# Mutating a nanobody against archaeal Gar1

Gar1 is a protein of the H/ACA RNA-protein complex, which converts uridine to pseudouridine in RNA. The target here came from an Archaeoglobi archaeon, and its sequence may represent a single domain.

Target sequence: MTVENNRRRKGKKRGKFRKLGTVLGMSSQRNLIVRMECSEIPKLNSQVFDKRKRRIGFIFDIIGPVSGPYAVVKCEIPPEEVKDEILYVW

Starting nanobody (VHH): EVQLVESGGGLVQPGGSLRLSCAASGYTVSTLNTGWYRQAPGKGREFVAAILVDGLTVYADSVKGRFTISRDNSKNTVYLQMNSLRAEDTAVYYCAAGEPRAFPYYYWGQGTQVTVSS

Folding the sequences together gives this model.
Amino acid sequence: MTVENNRRRKGKKRGKFRKLGTVLGMSSQRNLIVRMECSEIPKLNSQVFDKRKRRIGFIFDIIGPVSGPYAVVKCEIPPEEVKDEILYVW
Amino acid sequence: EVQLVESGGGLVQPGGSLRLSCAASGYTVSTLNTGWYRQAPGKGREFVAAILVDGLTVYADSVKGRFTISRDNSKNTVYLQMNSLRAEDTAVYYCAAGEPRAFPYYYWGQGTQVTVSS
């Protein structure tokens, strides 16, 4: 095989890098609560990034009212390393 | 079928306290995200607080520091302790519950009236 099998399809990253919202808190079970500040509610499992475009986790759940929901973000890095107040989806 | 019954509403003076209860049947409350919403006359339904399956709590800014949501699994019940009540807290309070990842589809109770008035 002359071609290495390193072609990858982008996972859930699509479209523009955009604000998800503001981090409000964190649980001991590695979940972040984010007040959503986006016009389009991202799908469950969407990847979540810091301002430097580093992946920190994914949207595990959405709660609250349709008019002002909150995202529950499951961290895939140590939660104490999440320094930013604002998180993003792509 | 999940059924949610709210209780504990009433008339209270400003600065007073009430504890609302949301008793669940048909599901074990520890498996649901449970929240409180309220609706004042002429307004839309407003989020108040939620407790998630993992125990994480979320509060609207207007109630943070005054209200506490909790869960008692032995009674299959979620509570909203409301302290330092204000006239603007006057509303019908609804309990809502749903399985994780089921947004926006919730089960709703019928509501309990809270009136904060001199």
């Amino acid at each position: 095989m002359t071609v290495e099998n390193n072609r990858r399809r982008k996972g859930k990253k699509r479209g523009k890098f955009r604000k998800l919202g503001t981090v409000l808190g964190m649980s001991s079970q590695r979940n972040l609560i984010v007040r959503m500040e986006c016009s389009e509610i991202p799908k469950l499992n969407s990847q979540v990034f810091d301002k430097r475009k580093r992946r920190i986790g994914f949207i595990f759940d959405i709660i609250g009212p349709v008019s002002g929901p909150y995202a529950v973000v499951k961290c895939e890095i140590p939660p104490e390393e999440v320094k930013d107040e604002i998180l993003y989806v792509w | 079928e999940v059924q949610l019954v709210e209780s504990g509403g009433g008339l209270v003076q400003p600065g007073g306290s009430l504890r609302l209860s949301c008793a669940a049947s048909g599901y074990t409350v520890s498996t649901l995200n449970t929240g409180w919403y309220r609706q004042a006359p002429g307004k839309g339904r407003e989020f108040v607080a939620a407790i998630l399956v993992d125990g994480l709590t979320v509060y609207a800014d207007s109630v943070k520091g005054r209200f506490t949501i909790s869960r008692d699994n032995s009674k299959n019940t979620v509570y909203l302790q409301m302290n330092s009540l204000r006239a603007e807290d006057t509303a019908v309070y609804y309990c809502a519950a749903g399985e994780p990842r089921a947004f926006p589809y919730y089960y709703w109770g019928q509501g309990t009236q809270v009136t904060v008035s001199s």

The site on Gar1 combined strands bearing the hydrophobic Ile33, Phe60, Ile63 and Val72 and the polar Asn31, Asn45 and Asp61 with loops around Ser27–Gln29 and Gly64–Pro69. The nanobody met it with framework residues and its three binding loops, CDR1, CDR2 and CDR3. Numbering is sequential along each chain and follows no antibody scheme.

All structures and binding effects described here are computed estimates, and none has been tested by experiment. Each round mutated the working design, the best so far, and was compared with it.

## Round 1

With V58I, R101K and Y106F, computed binding went down, so the starting sequence remained the working design. In CDR3, Arg101 had hydrogen bonded to the target's Asn45 and lain against its Phe60. Lysine, which lacks arginine's broad guanidinium group, kept the backbone bonds but lost those contacts. Phe106 had no hydroxyl to bond with the target's Gly64, while Ile58 traded the target's Tyr70 for Ser27 and Val72. The lost hydrogen bonds may explain the decline.

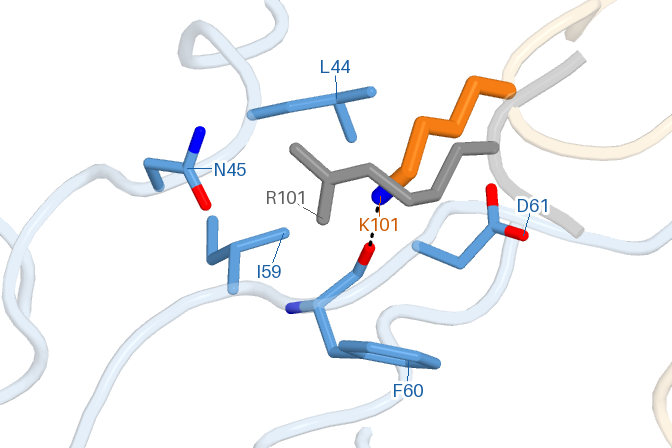
R101K beside target Leu44, Asn45, Phe60 and Asp61, with the old side chain gray, the new one orange and target residues blue. The close-ups each come from a single predicted structure, whose polar contacts are dashed; some don't hold up in repeat predictions, and the text doesn't count them.

## Round 2

L56D, G98D and F103Y together were predicted to be helpful, and all three were carried forward. In CDR2, Leu56 had rested against the target's Ser27 and Ile33. Aspartate instead hydrogen bonded to Ser27, Ser28, Asn31 and the loop backbone, probably a better match for this polar patch. In CDR3, Asp98 reached the target's Ile63 and Gly64 backbone, where glycine had made no steady contact. Tyr103 kept much of phenylalanine's packing and bonded to the target's Pro65 backbone. Their separate contributions were unresolved.

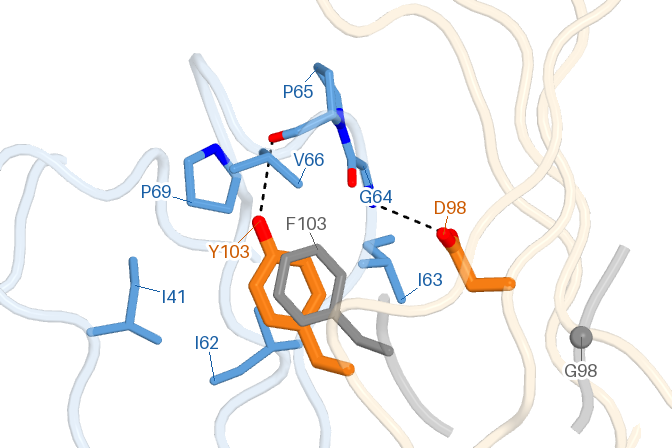
F103Y and G98D beside target Ile41, Ile62, Ile63, Gly64 and Pro65.

## Round 3

The predicted effect of D56Q, T57S and P100K was strongly negative, and they were discarded. The longer Gln56 still bonded to the target's Ser27 and Asn31 but lost Ser28 and the loop backbone. Ser57 kept its backbone bonds to the target's Ser28 but lost threonine's side-chain bond. Lys100 lay against the target's Asp61, which proline had only grazed, without forming a salt bridge. A thinner CDR2 hydrogen-bond network is a plausible cause.

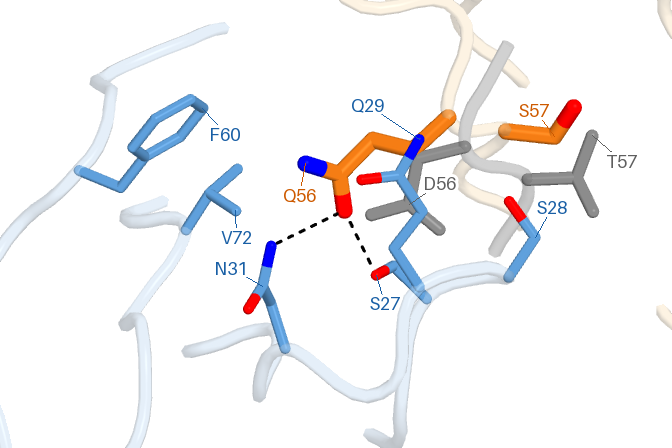
D56Q and T57S beside target Ser27, Ser28, Gln29 and Asn31.

## Round 4

A variant carrying D54E, R101E and Y106R was predicted to bind much worse and was dropped. Glu101 lost arginine's bonds to the target's Asn45 and Phe60 and placed a negative charge near the target's Asp61, a likely penalty. Arg106 found no steady partner, whereas tyrosine had been touching the target's Val66. Glu54 gained contacts with the target's Gln29 and Phe60, evidently without compensating.

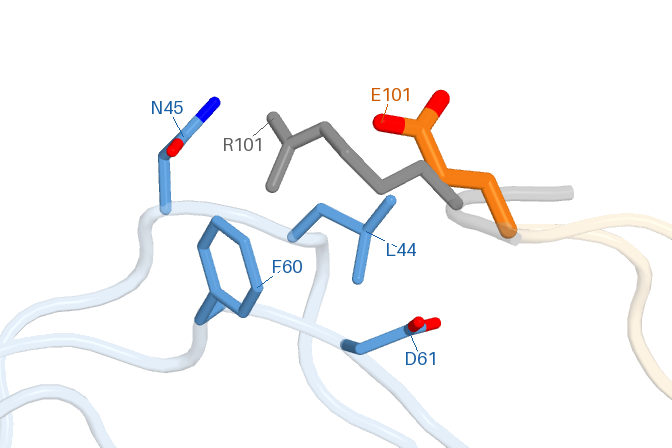
R101E beside target Leu44, Asn45, Phe60 and Asp61.

## Round 5

D56E, Y59P, Y103N and Y106N were predicted to be harmless as a group, but brought no gain and were not kept. Glu56 lost bonds to the target's Ser28–Gln29 loop, Asn103 gave up all of tyrosine's steady contacts, and position 59 remained peripheral. On the other hand, Asn106 and framework Tyr37 gained hydrogen bonds to the target's Gly64 backbone. Gains and losses may have cancelled.

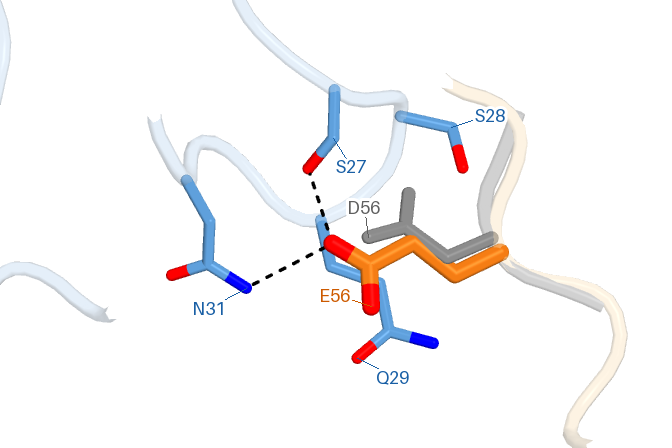
D56E beside target Ser27, Ser28, Gln29 and Asn31.

## Round 6

L52F lowered computed binding, and leucine stayed. Leu52 in CDR2 had touched the target's Val72. Phenylalanine reached Ile63 as well, but the binder's Asn33 lost its own contact with that residue. The larger ring may have crowded its neighbor, so that the new contact merely replaced an old one.

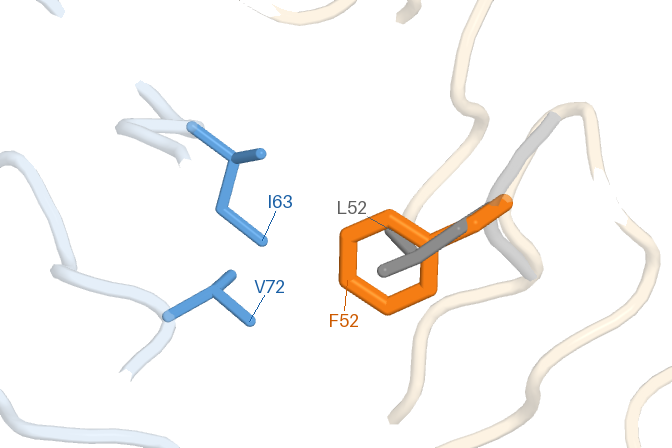
L52F beside target Ile63 and Val72.

## Round 7

The combination N33K, D56F, V58L and P104G was predicted to be very harmful and was rejected. No reliable binding arrangement emerged, so new contacts could not be assigned. Phenylalanine could not supply Asp56's side-chain hydrogen bonds, and Asn33's contacts with the target's Asp61 and Ile63 were also at stake, but no single mutation could be blamed.

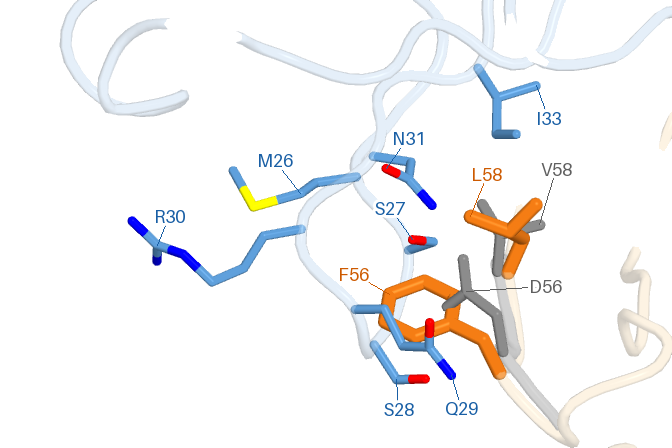
D56F and V58L, laid onto the earlier design's pose, near target Ser27, Gln29, Asn31 and Ile33.

## Round 8

D54L left computed binding essentially unchanged and was not adopted. Asp54 in CDR2 had only brushed the target's Gln29, and Leu54 bonded to that residue through its backbone. In this design, the side chain at position 54 apparently contributed little.

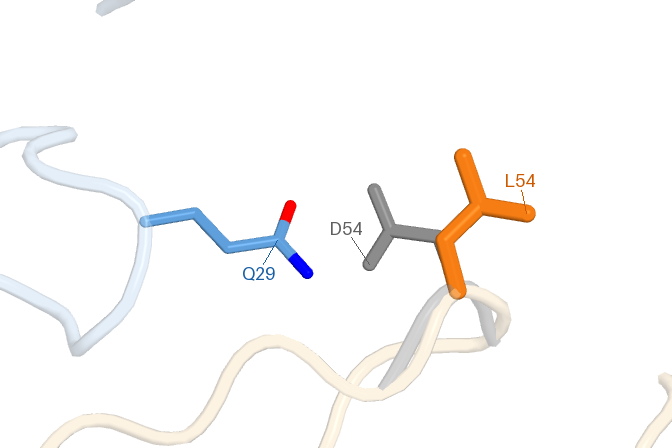
D54L beside target Gln29.

## Round 9

For D56E alone, the predicted effect was negative, so aspartate was retained. Glutamate kept the charge and the bonds to the target's Ser27 and Asn31, but lost those to Ser28 and the loop backbone. The binder's Thr57 also lost its side-chain bond to Ser28. One extra methylene seemed to spoil the fit, suggesting that other mutations in round 5 had offset this cost.

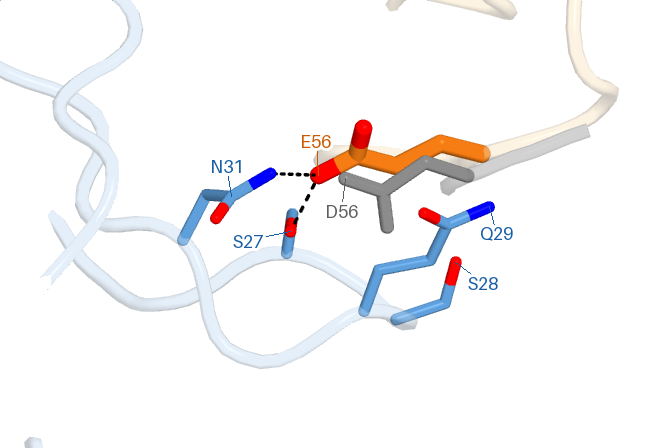
D56E beside target Ser27, Ser28, Gln29 and Asn31.

## Round 10

Computed binding fell sharply with D54A, G55R and V58N, and none was kept. The nanobody adopted a different pose, in which Ala54 and Arg55 had no steady partners. Val58 had rested against the target's Ser27 and Ile33, whereas Asn58 only skimmed Ser39 and Ile41. Losing a hydrophobic side chain, or a flexible glycine in CDR2, could have unsettled the original arrangement.

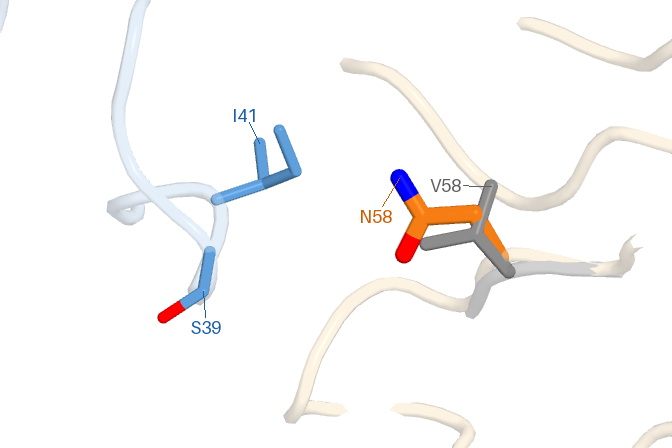
V58N near target Ser39 and Ile41, with the old binder laid onto the new pose.

## Round 11

D56F, V58P, R101N and Y106Q gave a variant predicted to bind far worse, which was set aside. As in round 7, the complex could not be modeled with confidence. Replacing both Asp56 and Arg101 removed hydrogen-bonding groups from two separate patches, and proline may have distorted the strand at position 58, although these explanations remained conjecture.

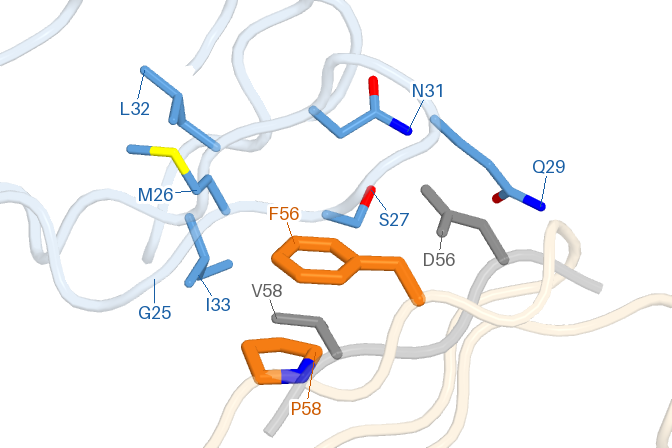
D56F and V58P near target Ser27, Gln29, Asn31 and Ile33.

## Round 12

Y106T raised computed binding and joined the working design. Tyrosine had lain against the target's Val66. The smaller threonine instead hydrogen bonded to the Gly64 backbone, and framework Tyr37 gained a bond there too. Asn106 had produced the same pattern in round 5, suggesting that a compact polar residue suited this exposed stretch of backbone.

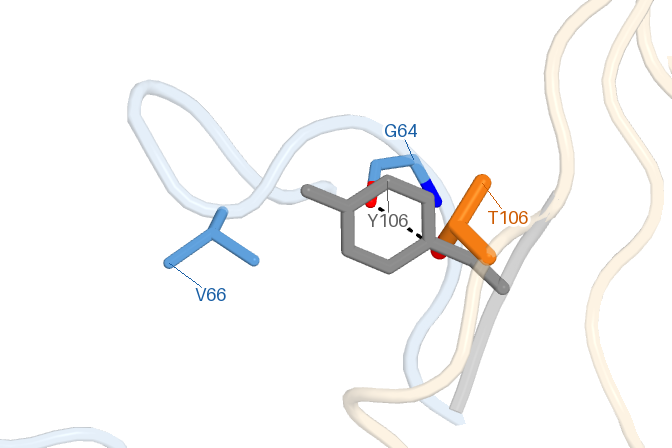
Y106T beside target Gly64 and Val66.

## Round 13

On its own, L52I was predicted to be harmful and was not retained. Leucine had sat against the target's Val72, but isoleucine, which branches closer to the backbone, scarcely reached it. A backbone bond between the binder's Asp61 and the target's Leu24 also disappeared. In these surroundings, the change of shape probably loosened the packing.

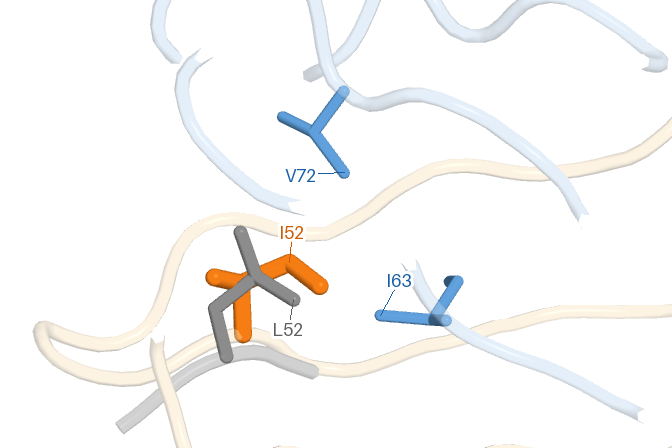
L52I beside target Ile63 and Val72.

## Round 14

D54P, R101S and Y103I had a large negative predicted effect, and the working design stood. Ser101 was too short to reproduce arginine's bonds to the target's Asn45 and Phe60. Ile103 kept the target's Ile62 and Ile63 but lost Ile41 and Pro69, while Pro54 remained marginal. Framework contacts were lost too. The shrinking CDR3 footprint was a likely contributor.

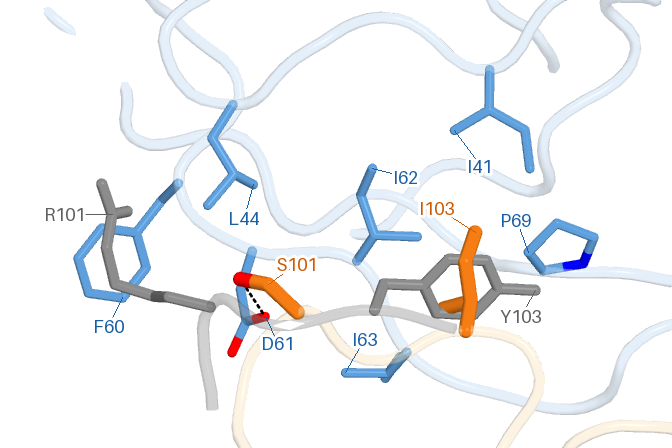
Y103I and R101S beside target Ile41, Phe60, Asp61, Ile62, Ile63 and Pro69.

## Round 15

With N33K, T57Y, D98Q and Y103I, computed binding dropped steeply, and the variant was abandoned. Lys33 in CDR1 formed a salt bridge with the target's Asp61, but neither it nor Gln98 kept its predecessor's contact with Ile63. Tyr57 lost threonine's side-chain bond to the target's Ser28, and Ile103 lost nearly all of tyrosine's packing. The salt bridge apparently could not repay these losses.

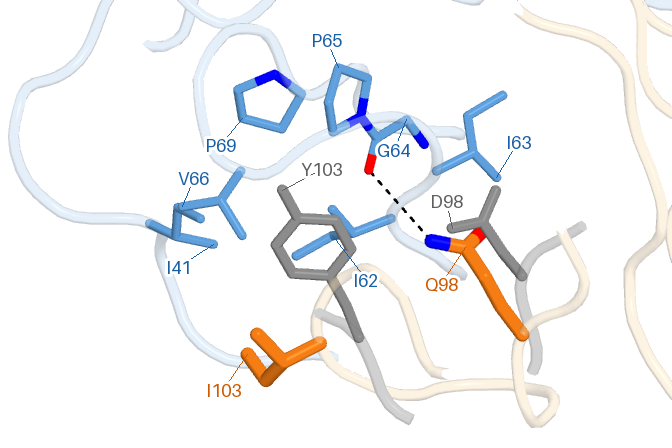
Y103I and D98Q beside target Ile41, Ile62, Ile63, Gly64 and Pro69.

## Round 16

N33K, D56Y, D98G and T106S were predicted to be highly detrimental and were not carried forward. The pose shifted, although Lys33 again paired with the target's Asp61. Tyr56 lay against the target's Met26, Ser27 and Ile33 without aspartate's hydrogen bonds, and neither Gly98 nor Ser106 held the Gly64 backbone. Releasing both target loops at once may have let the nanobody slide.

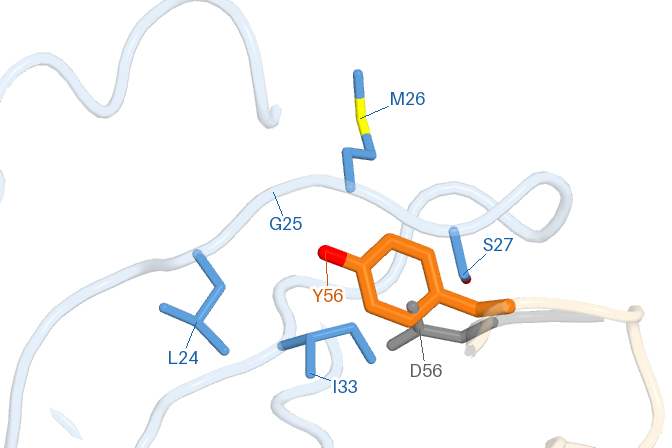
D56Y near target Met26, Ser27 and Ile33, with the old binder laid onto the new pose.

## Round 17

The predicted effect of N33H, T34S, L52I and E99K was positive, and all four entered the working design. His33 preserved asparagine's contacts with the target's Asp61 and Ile63, and Ile52 now touched both Val72 and Asn31. Position 34 still made no steady contact. Lys99 only grazed the target's Asp61, but removing a negative charge nearby may have helped.

Elsewhere, the binder's Val53 met the target's Phe60, and Asp54 gained a bond to Asn31 and a salt bridge to Lys74. Asp56 lost its bonds to the target's Ser28, and Tyr37 its bond to Gly64. Since L52I alone had been unfavorable, either its effect depended on its neighbors or the other mutations outweighed it.

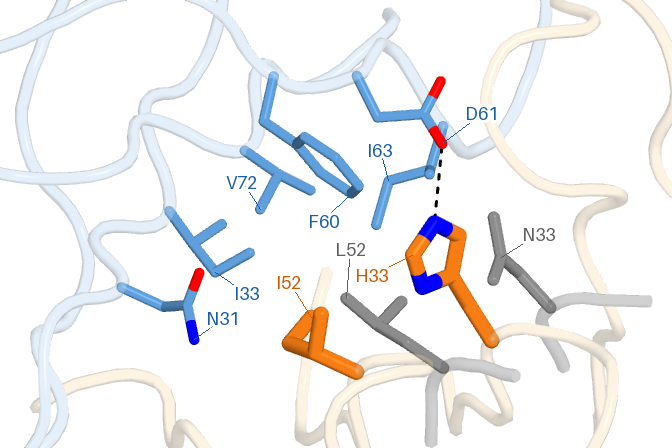
N33H and L52I beside target Asn31, Asp61, Ile63 and Val72.

## Round 18

The predicted effect of T106S was neutral, and threonine stayed. By now Thr106 made only glancing contact with the target's Gly64, as did serine. Both are small and polar, and threonine's extra methyl group appeared to matter little.

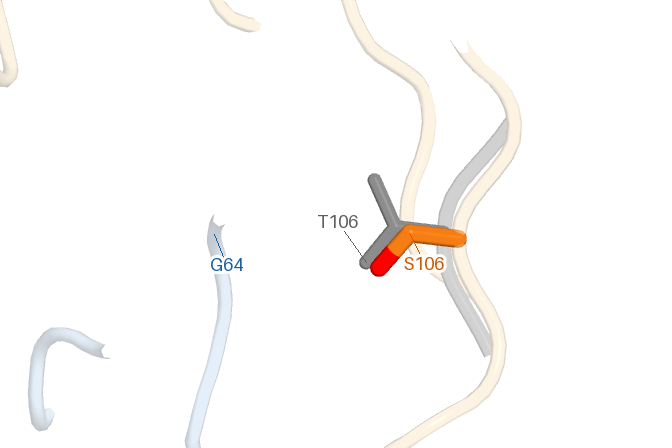
T106S beside target Gly64.

## The final design and what Gar1 favors

The best design came from round 17 and carried N33H, T34S, L52I, L56D, G98D, E99K, F103Y and Y106T. It was predicted to bind far better than the start, with a confidently modeled interface.

Final sequence: EVQLVESGGGLVQPGGSLRLSCAASGYTVSTLHSGWYRQAPGKGREFVAAIIVDGDTVYADSVKGRFTISRDNSKNTVYLQMNSLRAEDTAVYYCAADKPRAYPYTYWGQGTQVTVSS

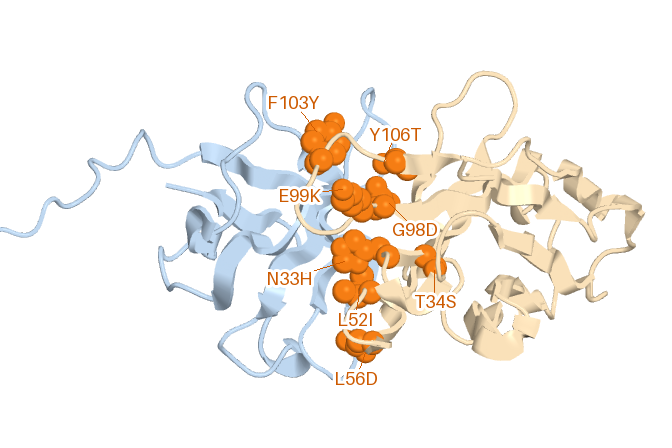
The final complex, with the target pale blue, the binder pale orange and side chains that differ from the start as orange spheres.

The predictions favored short polar side chains against the target's loops. Binder Asp56 suited the Ser27–Asn31 patch, where even glutamate fitted less well. Near the target's Gly64, they favored Asp98 and a small polar residue, threonine or serine, at binder position 106. Binder Asp54 reached the target's Lys74 in the final design, though it had been replaceable earlier.

Across the target's hydrophobic surface, the favored binder used aliphatic residues at 52 and 58 against Val72 and Ile33, supported by framework Tyr37, Phe47 and Trp108. Binder Tyr103 covered the target's Ile62 and Pro69, although one combination tolerated its loss. Around the target's Asp61, the preferred partners were His33 and Arg101, the latter also reaching Asn45 and Phe60.

The predictions argued against longer or aromatic residues at binder position 56 and against phenylalanine at 52. Every variant that replaced Arg101 or Val58, or introduced Lys33, was also predicted to bind worse, but those mutations always came with others, so their individual costs remain uncertain.